User: What is the target, and where does the binder sit?

Model: It is an oxygen-insensitive NADPH nitroreductase from Clostridiaceae, possibly just one domain. The site is a group of helices and adjoining loops, where a 94-residue minibinder rests mainly through its helices 2 and 5. All structures and binding effects here are computed, not measured, and may be mistaken.

User: Here is the target: MNEILKLMNSHTSVRNFKDYPISDETLQELIRAGQSAASSNFIQAYTVIRVNDPEKRKIIAELAGNQSHVEDAPLFLVFVADLERARLSTTLHEEKMVHGQTEAFIISTVDTALMAQNVMLAAESMDLGGVYIGAIRNNPQVVSELLDLPDHTYPLFGMCLGYPDSKNEVKPRLPLEIVLKTDSYQSGNEVELLRNYDETMEAYYEKRTTANRTDNWTRQMARMFSKPLRPHMKDFLESRKLNMR

And the starting binder: SAELARRFFERIIRSEMVQFLAKRYGSDLYDELRRAYQRHGARSTLEQLAEALLEVVRAKVGPADPKRGPLLIAAFGKALRRGVALTREEAAAE

The two are predicted to dock like this:
């Protein structure tokens, strides 16, 4: 297995960082690597905001579920799905953007995620580690107003980066047979495969806790998806001229 | 109009912004905002109502949080201006 595959397979989220700054030069390298990711029709529908203001970081850490690493990480980035640049492009050519399209929302979300994952991989190749902060969408309105985000944008997630002080074990992934299908969506033995994965995850969680608690993947998914997930998101996106049709 | 004021206020009182502020600074913020709406809503432009709501938040948040309060008060002001614009756009589309 080549060095790139070894790096990719070794990913674990890092939430504890050494007190070493990340230089502006390193950040620029990371962003350039992110810009080398594929994007939908070369649209590049993203903007990245580095948040250095400690008071803004405290507010974001709080709304993100009191995650101290949002405040403490050497580098904290907010990845923004961004169609405002496209809107500006239409006005430069005396056209009017058709806004609120679900397809455009998908394009900007995907572009931003592909770009961000290239940033994460590049950072890991440079002995950095990090974690995504999806919980900034607990209150995307506060994040958007705090960072002066315009219409046609939304904060997709944050990212903390730094030199790791500690690393977790790599989490087991779903069986390949569940994830990779050929020619059609086949679900013949899916329940059996999921039960086996639950046993794998139960064993993994038992190693990591001193409490005698048992949990598994399918129970976590059932709890998560049987309740509303951030039900504010639809109205928020519409208020930003996104995902209206 | 009274209907526009009602729509605007419902948008603001149910917003994630007010939810965050109420969680951090006290749930009595909801009643304070409602009282300001009752005093001003029917007699005021949307901009005047927005300013009255902003003053409620400024009075509560500023003294309670000198370091971060100005950021949150400014953020609420932006949310209010956005709410005015959205309320008018929706009414015009009807």
């Amino acid at each position: 297995m080549n060095e790139i595959l070894k790096l990719m397979n070794s990913h674990t989220s890092v939430r504890n960082f050494k007190d070493y700054p990340i230089s502006d030069e390193t950040l620029q390298e990371l962003i350039r690597a992110g810009q080398s990711a594929a994007s939908s029709n070369f649209i590049q529908a993203y903007t990245v905001i580095r948040v250095n203001d400690p008071e803004k970081r405290k507010i974001i850490a709080e709304l993100a579920g009191n995650q101290s690493h949002v405040e403490d990480a050497p580098l904290f980035l907010v990845f923004v799905a961004d169609l405002e640049r496209a809107r500006l492009s239409t006005t430069l050519h005396e056209e009017k953007m058709v806004h609120g399209q679900t397809e455009a929302f998908i394009i900007s979300t995907v572009d931003t995620a592909l770009m961000a994952q290239n940033v994460m991989l590049a950072a890991e190749s440079m002995d950095l580690g990090g974690v995504y902060i999806g919980a900034i969408r607990n209150n995307p309105q506060v994040v958007s107003e705090l960072l002066d985000l315009p219409d046609h944008t939304y904060p997709l997630f944050g990212m903390c980066l730094g030199y790791p002080d500690s690393k977790n074990e790599v989490k087991p992934r779903l069986p390949l047979e569940i994830v990779l299908k050929t020619d059609s969506y086949q679900s013949g033995n899916e329940v059996e495969l999921l039960r086996n994965y639950d046993e794998t995850m139960e064993a993994y969680y038992e190693k990591r806790t001193t409490a005698n608690r048992t949990d598994n993947w399918t129970r976590q998914m059932a709890r998560m998806f049987s309740k509303p997930l951030r039900p504010h998101m639809k109205d928020f996106l519409e208020s930003r001229k996104l995902n209206m049709r | 109009s009274a209907e526009l004021a009602r729509r605007f206020f419902e948008r603001i009182i149910r917003s994630e912004m007010v939810q965050f502020l109420a969680k951090r600074y006290g749930s009595d913020l909801y009643d304070e905002l409602r009282r300001a709406y009752q005093r001003h809503g029917a007699r005021s432009t949307l901009e005047q109502l927005a300013e009255a709501l902003l003053e409620v938040v400024r009075a509560k948040v500023g003294p309670a949080d000198p370091k971060r309060g100005p950021l949150l008060i400014a953020a609420f002001g932006k949310a209010l201006r956005r709410g005015v614009a959205l309320t008018r756009e929706e009414a015009a589309a009807e």

What does the binder mutation R82→H do?

Model: Predicted binding is stronger, and this becomes the baseline. In helix 5, R82 forms salt bridges with target E145 and D151 but lies near the positive R240. Histidine hydrogen-bonds to D151 and the S239 backbone while still touching R240, probably with less repulsion.

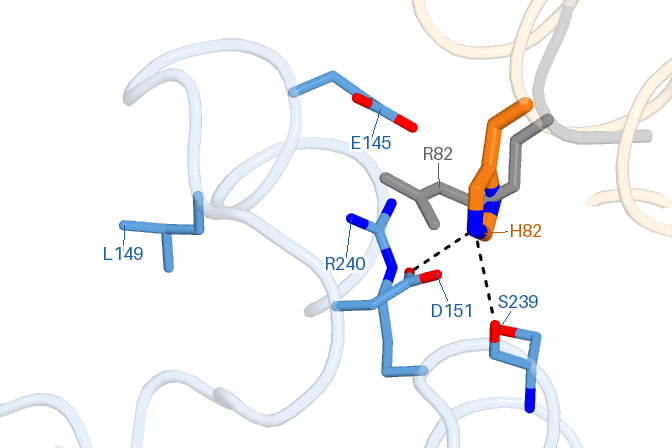
R82→H is shown with target E145, D151, S239 and R240, the old side chain in gray, the new in orange and the target's residues in blue. The close-ups each come from a single predicted structure, whose polar contacts are dashed; some don't hold up in repeat predictions, and the text doesn't count them.

User: What about A75→Q?

Model: The variant is predicted to bind far more weakly. A75, in helix 5, sits against target E145. With glutamine the binder cannot be placed reliably, so crowding is only a guess.

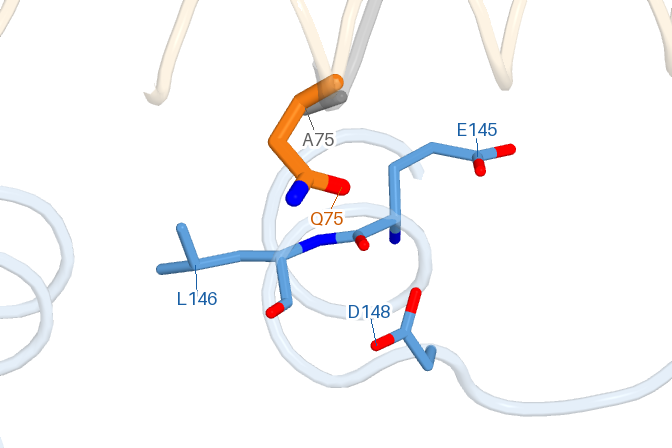
A75→Q is shown with target E145, L146 and D148.

User: And L71→E?

Model: Predicted binding is much weaker, again without a trustworthy model of the complex. This helix 5 leucine nestles against target E55, K56 and I59. Glutamate would put a charge beside the nonpolar I59 and acidic E55, which is probably costly.

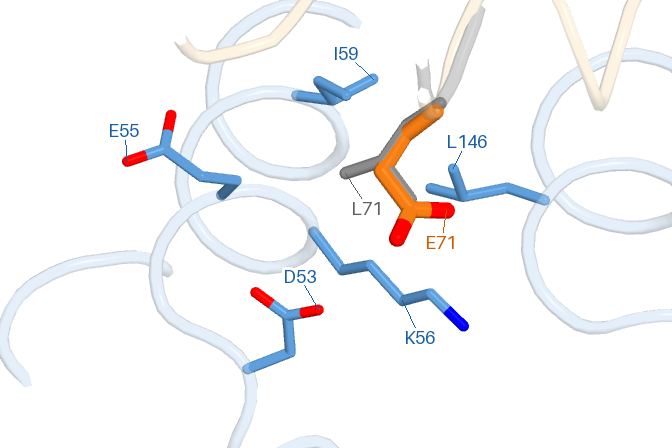
L71→E is shown with target E55, K56 and I59.

User: How does K78→Y fare?

Model: It is predicted to bind much more weakly. Tyrosine at this helix 5 position still touches target E145 and hydrogen-bonds to the L149 backbone, but lysine's salt bridge to D148 is gone. Binder residues 16, 17 and 20 also lose contacts, suggesting a shift across the interface.

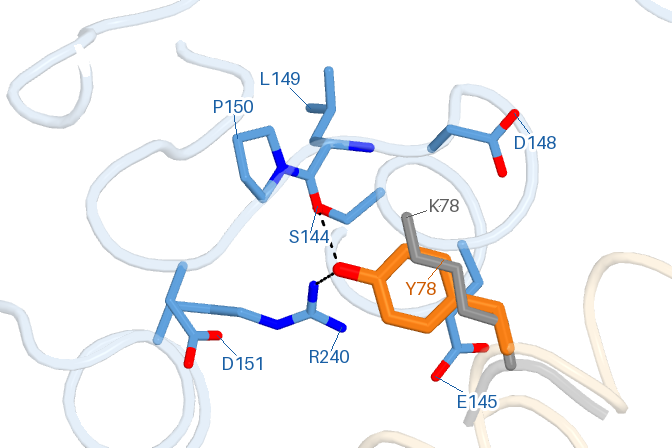
K78→Y is shown with target E145, D148 and L149.

User: What happens with A75→V?

Model: Predicted binding is far weaker. Valine touches target L146 instead of E145, and binder L71 also meets L146. These added nonpolar contacts don't explain the loss, though the branched side chain may disturb how the helix sits.

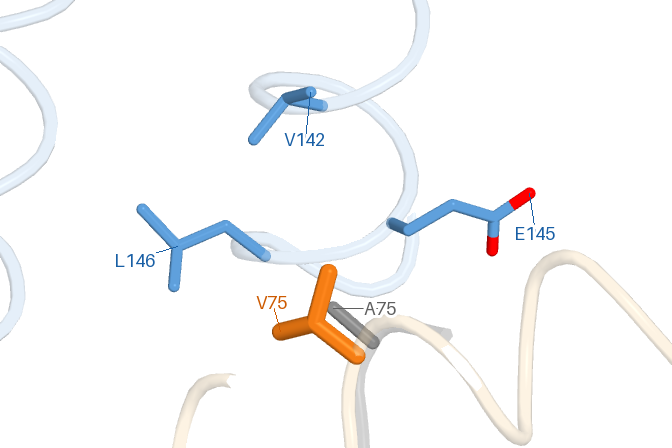
A75→V is shown with target E145 and L146.

User: And E16→S, in helix 2?

Model: This variant is predicted to bind more weakly. Glutamate hydrogen-bonds with target N139 and Q141 and touches H232. Serine bonds only to N139, perhaps being too short to cover the patch. A new salt bridge from binder K67 to target E55 does not compensate.

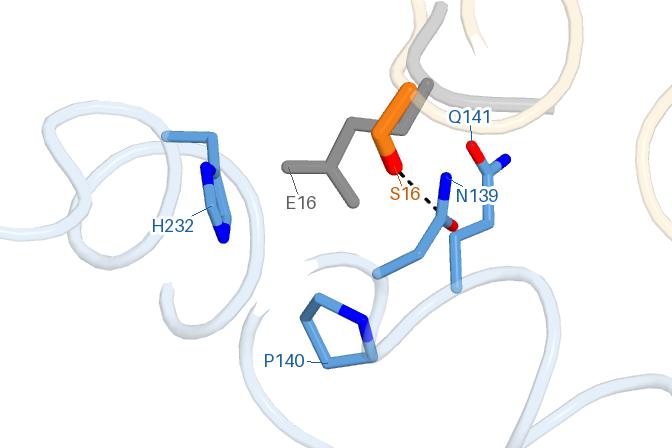
E16→S is shown with target N139, Q141 and H232.

User: What does K67→Q do?

Model: Predicted binding is weaker. This loop lysine lies against target E55, which glutamine only grazes. A positive charge probably suits that acidic neighbor better.

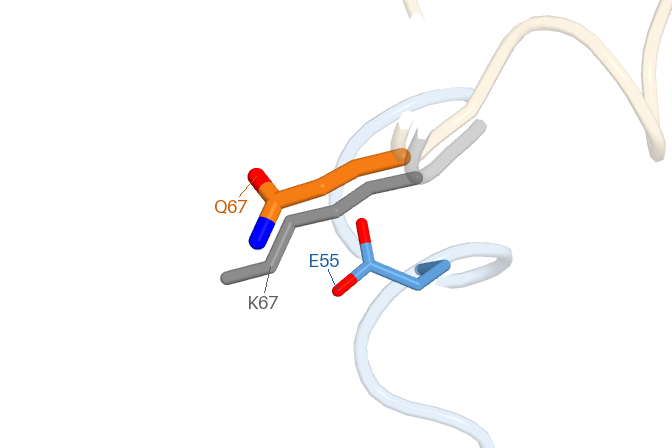
K67→Q is shown with target E55.

User: How about K78→R?

Model: It is predicted to bind more tightly and joins H82 in the baseline. Arginine keeps the salt bridge to target D148, rests against that residue and hydrogen-bonds to the E145 backbone. Its broad charged tip seems to serve both partners, although binder E16 loses touch with target H232.

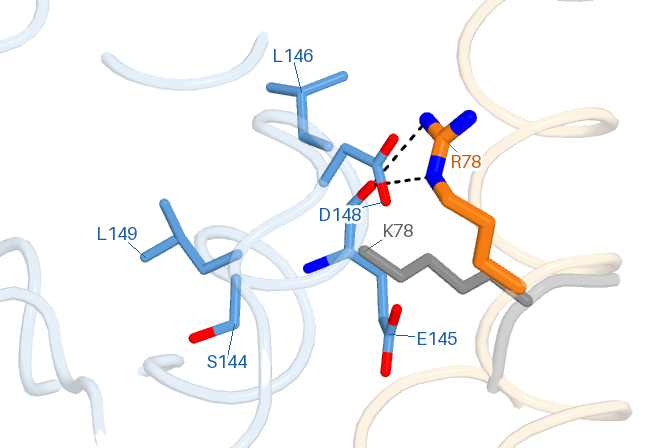
K78→R is shown with target E145 and D148.

User: What about R24→Y?

Model: Predicted binding is much weaker. R24, in helix 2, forms a salt bridge with target E62, whereas tyrosine merely leans on it. Binder R68 switches its own salt bridge from target E55 to E62, so the mutation appears to unsettle both charge pairs.

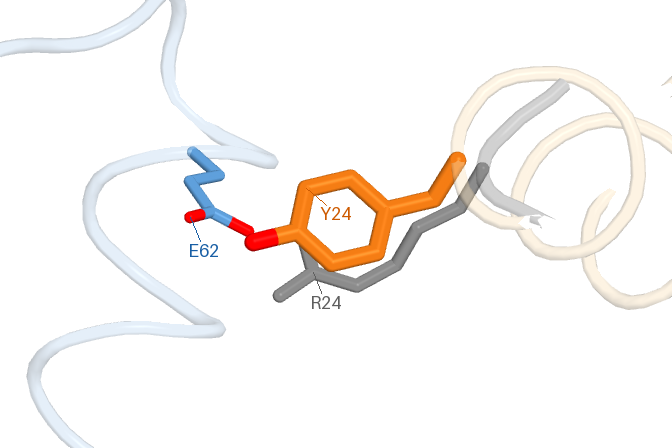
R24→Y is shown with target E62.

User: And F20→R?

Model: The variant is predicted to bind far more weakly. The ring in helix 2 fits against target E62, L63 and V142. Arginine abandons all three for N139, plausibly because its charge is unwelcome beside leucine and valine.

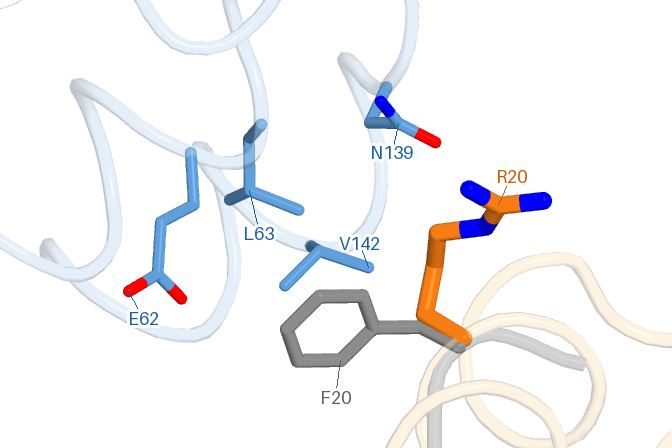
F20→R is shown with target E62, L63, N139 and V142.

User: What comes of E16→L?

Model: Predicted binding is stronger, and L16 enters the baseline. Here glutamate contacts only target Q141. Leucine spreads over N139, P140, Q141 and H232, with its backbone hydrogen-bonding to N139 and Q141, while binder F20 gains contact with target I59. Nonpolar bulk apparently covers this patch well, despite its polar residues.

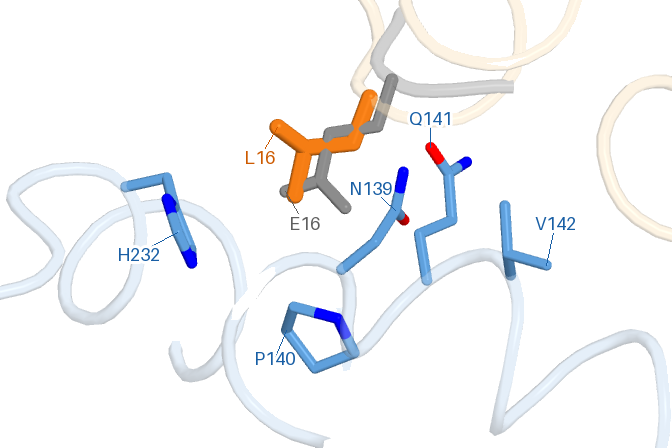
E16→L is shown with target N139, P140, Q141 and H232.

User: How does F20→M compare?

Model: It is predicted to bind more weakly. Phenylalanine touches target I59, E62, L63 and V142, and methionine retains only V142. Being nonpolar seems insufficient without the breadth of a ring.

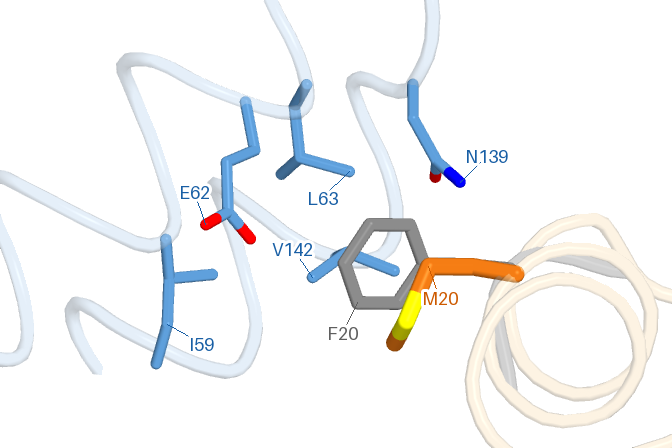
F20→M is shown with target I59, E62, L63 and V142.

User: And L72→M?

Model: Predicted binding is about the same, so the baseline keeps leucine. Both side chains reach from helix 5 to target I59, suggesting some latitude in nonpolar shape here.

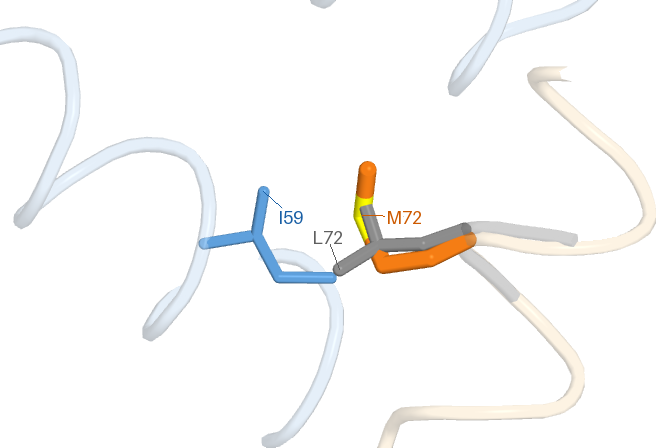
L72→M is shown with target I59.

User: What about F20→Y?

Model: Predicted binding is essentially unchanged, and phenylalanine stays. Tyrosine holds on to target V142 and hydrogen-bonds to E62, which may offset the lost contacts with I59 and L63.

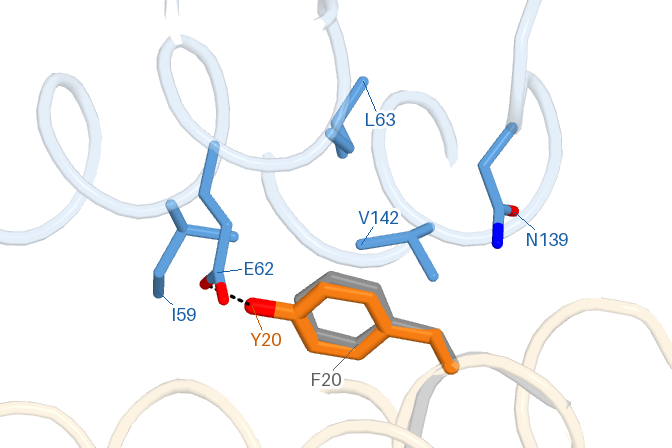
F20→Y is shown with target I59, E62, L63 and V142.

User: What does L71→N do?

Model: The variant is predicted to bind much more weakly. Asparagine hydrogen-bonds to target D53 and touches K56 and L146, but leaves E55 and I59. Binder L16 also loses some contact with target Q141. As with glutamate, a polar group seems a poor substitute for leucine's cover over I59.

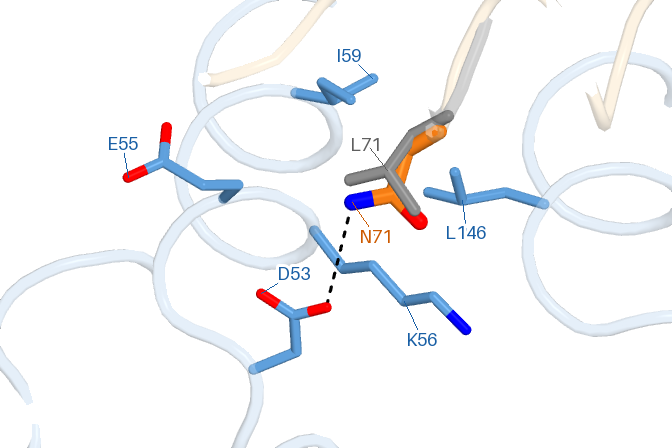
L71→N is shown with target D53, E55, K56, I59 and L146.

User: And A75→R?

Model: Predicted binding is far weaker, and no dependable arrangement of the complex emerges. Arginine could in principle pair with target E145, which alanine touches, but the results for glutamine, valine and arginine together suggest there is little room.

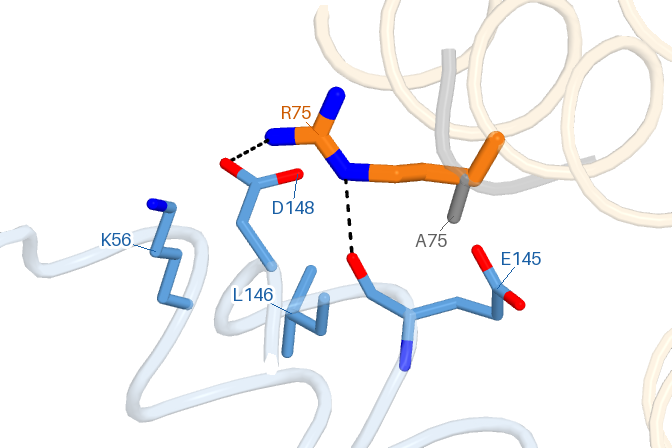
A75→R is shown with target E145, L146 and D148.

User: How does R78→L fare?

Model: It is predicted to bind much more weakly. Leucine still touches target E145 and D148, but has no charge and cannot keep the hydrogen bond to the E145 backbone. Binder L16, F20 and H82 lose contacts too. Like tyrosine, it points to a need for positive charge here.

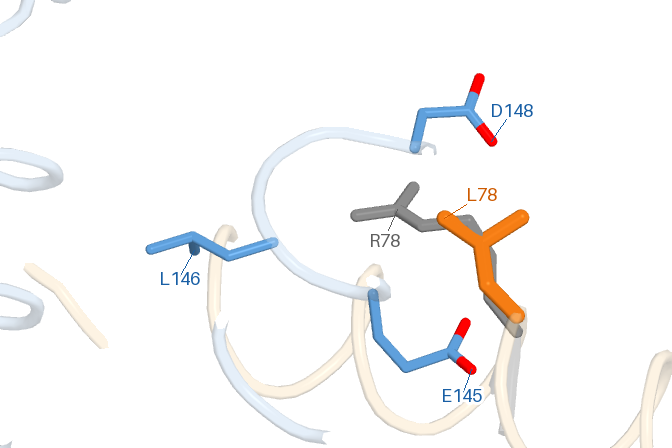
R78→L is shown with target E145 and D148.

User: What about L16→D?

Model: Predicted binding is weaker. Aspartate keeps the backbone hydrogen bond to target Q141 and the contact with H232, but gives up N139 and P140. Binder M17 gains contact with Q141, yet a short polar residue at 16 again seems to leave too much uncovered.

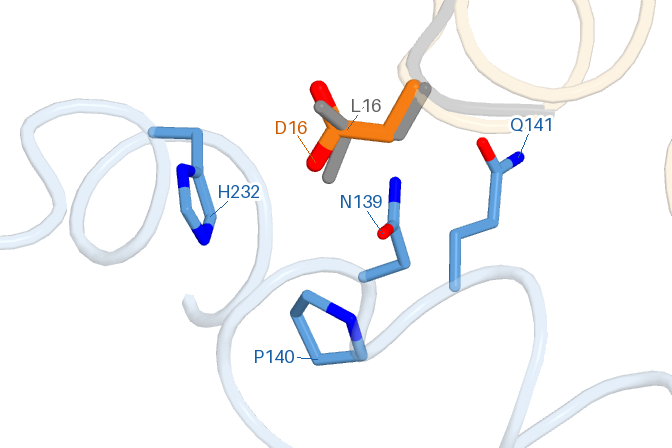
L16→D is shown with target N139, P140, Q141 and H232.

User: Which design comes out best overall?

Model: The one carrying E16→L/K78→R/R82→H. It is predicted to bind far more tightly than the starting binder, and its interface is modelled with confidence.

Its sequence is: SAELARRFFERIIRSLMVQFLAKRYGSDLYDELRRAYQRHGARSTLEQLAEALLEVVRAKVGPADPKRGPLLIAAFGRALRHGVALTREEAAAE

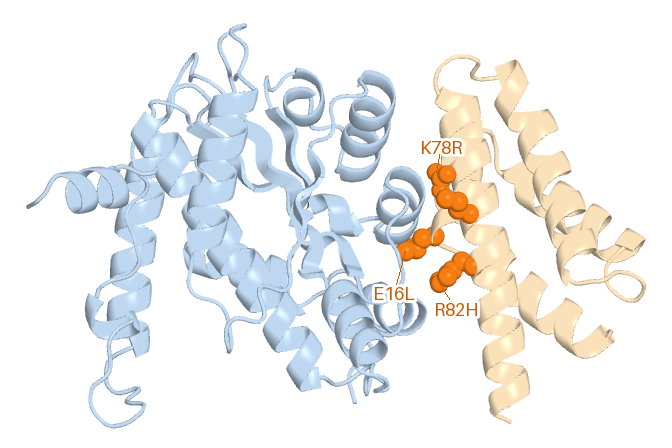
The whole final complex shows the target in pale blue and the binder in pale orange, with orange spheres for the side chains that differ from the start.

User: So what does this target want from a binder?

Model: The predictions favor nonpolar cover flanked by well-placed charges. The binder does best with an aromatic ring at 20 against target V142, leucine at 71 and leucine or methionine at 72 over target I59, and leucine at 16 across target N139 to Q141. Position 75, against target E145, favors the small alanine.

Around these, the predictions favor positive binder residues facing target acids: R24 at E62, K67 at E55, and R78 at E145 and D148. Histidine suits binder position 82, where it can hydrogen-bond beside target R240 without a full positive charge. Binder M17, R68, A79, L86 and E89 also make contacts, but their preferences are untested.

The changes to avoid are added bulk at 75, polar residues at 71, short polar ones at 16, loss of the ring at 20, and loss of positive charge at 24, 67 or 78.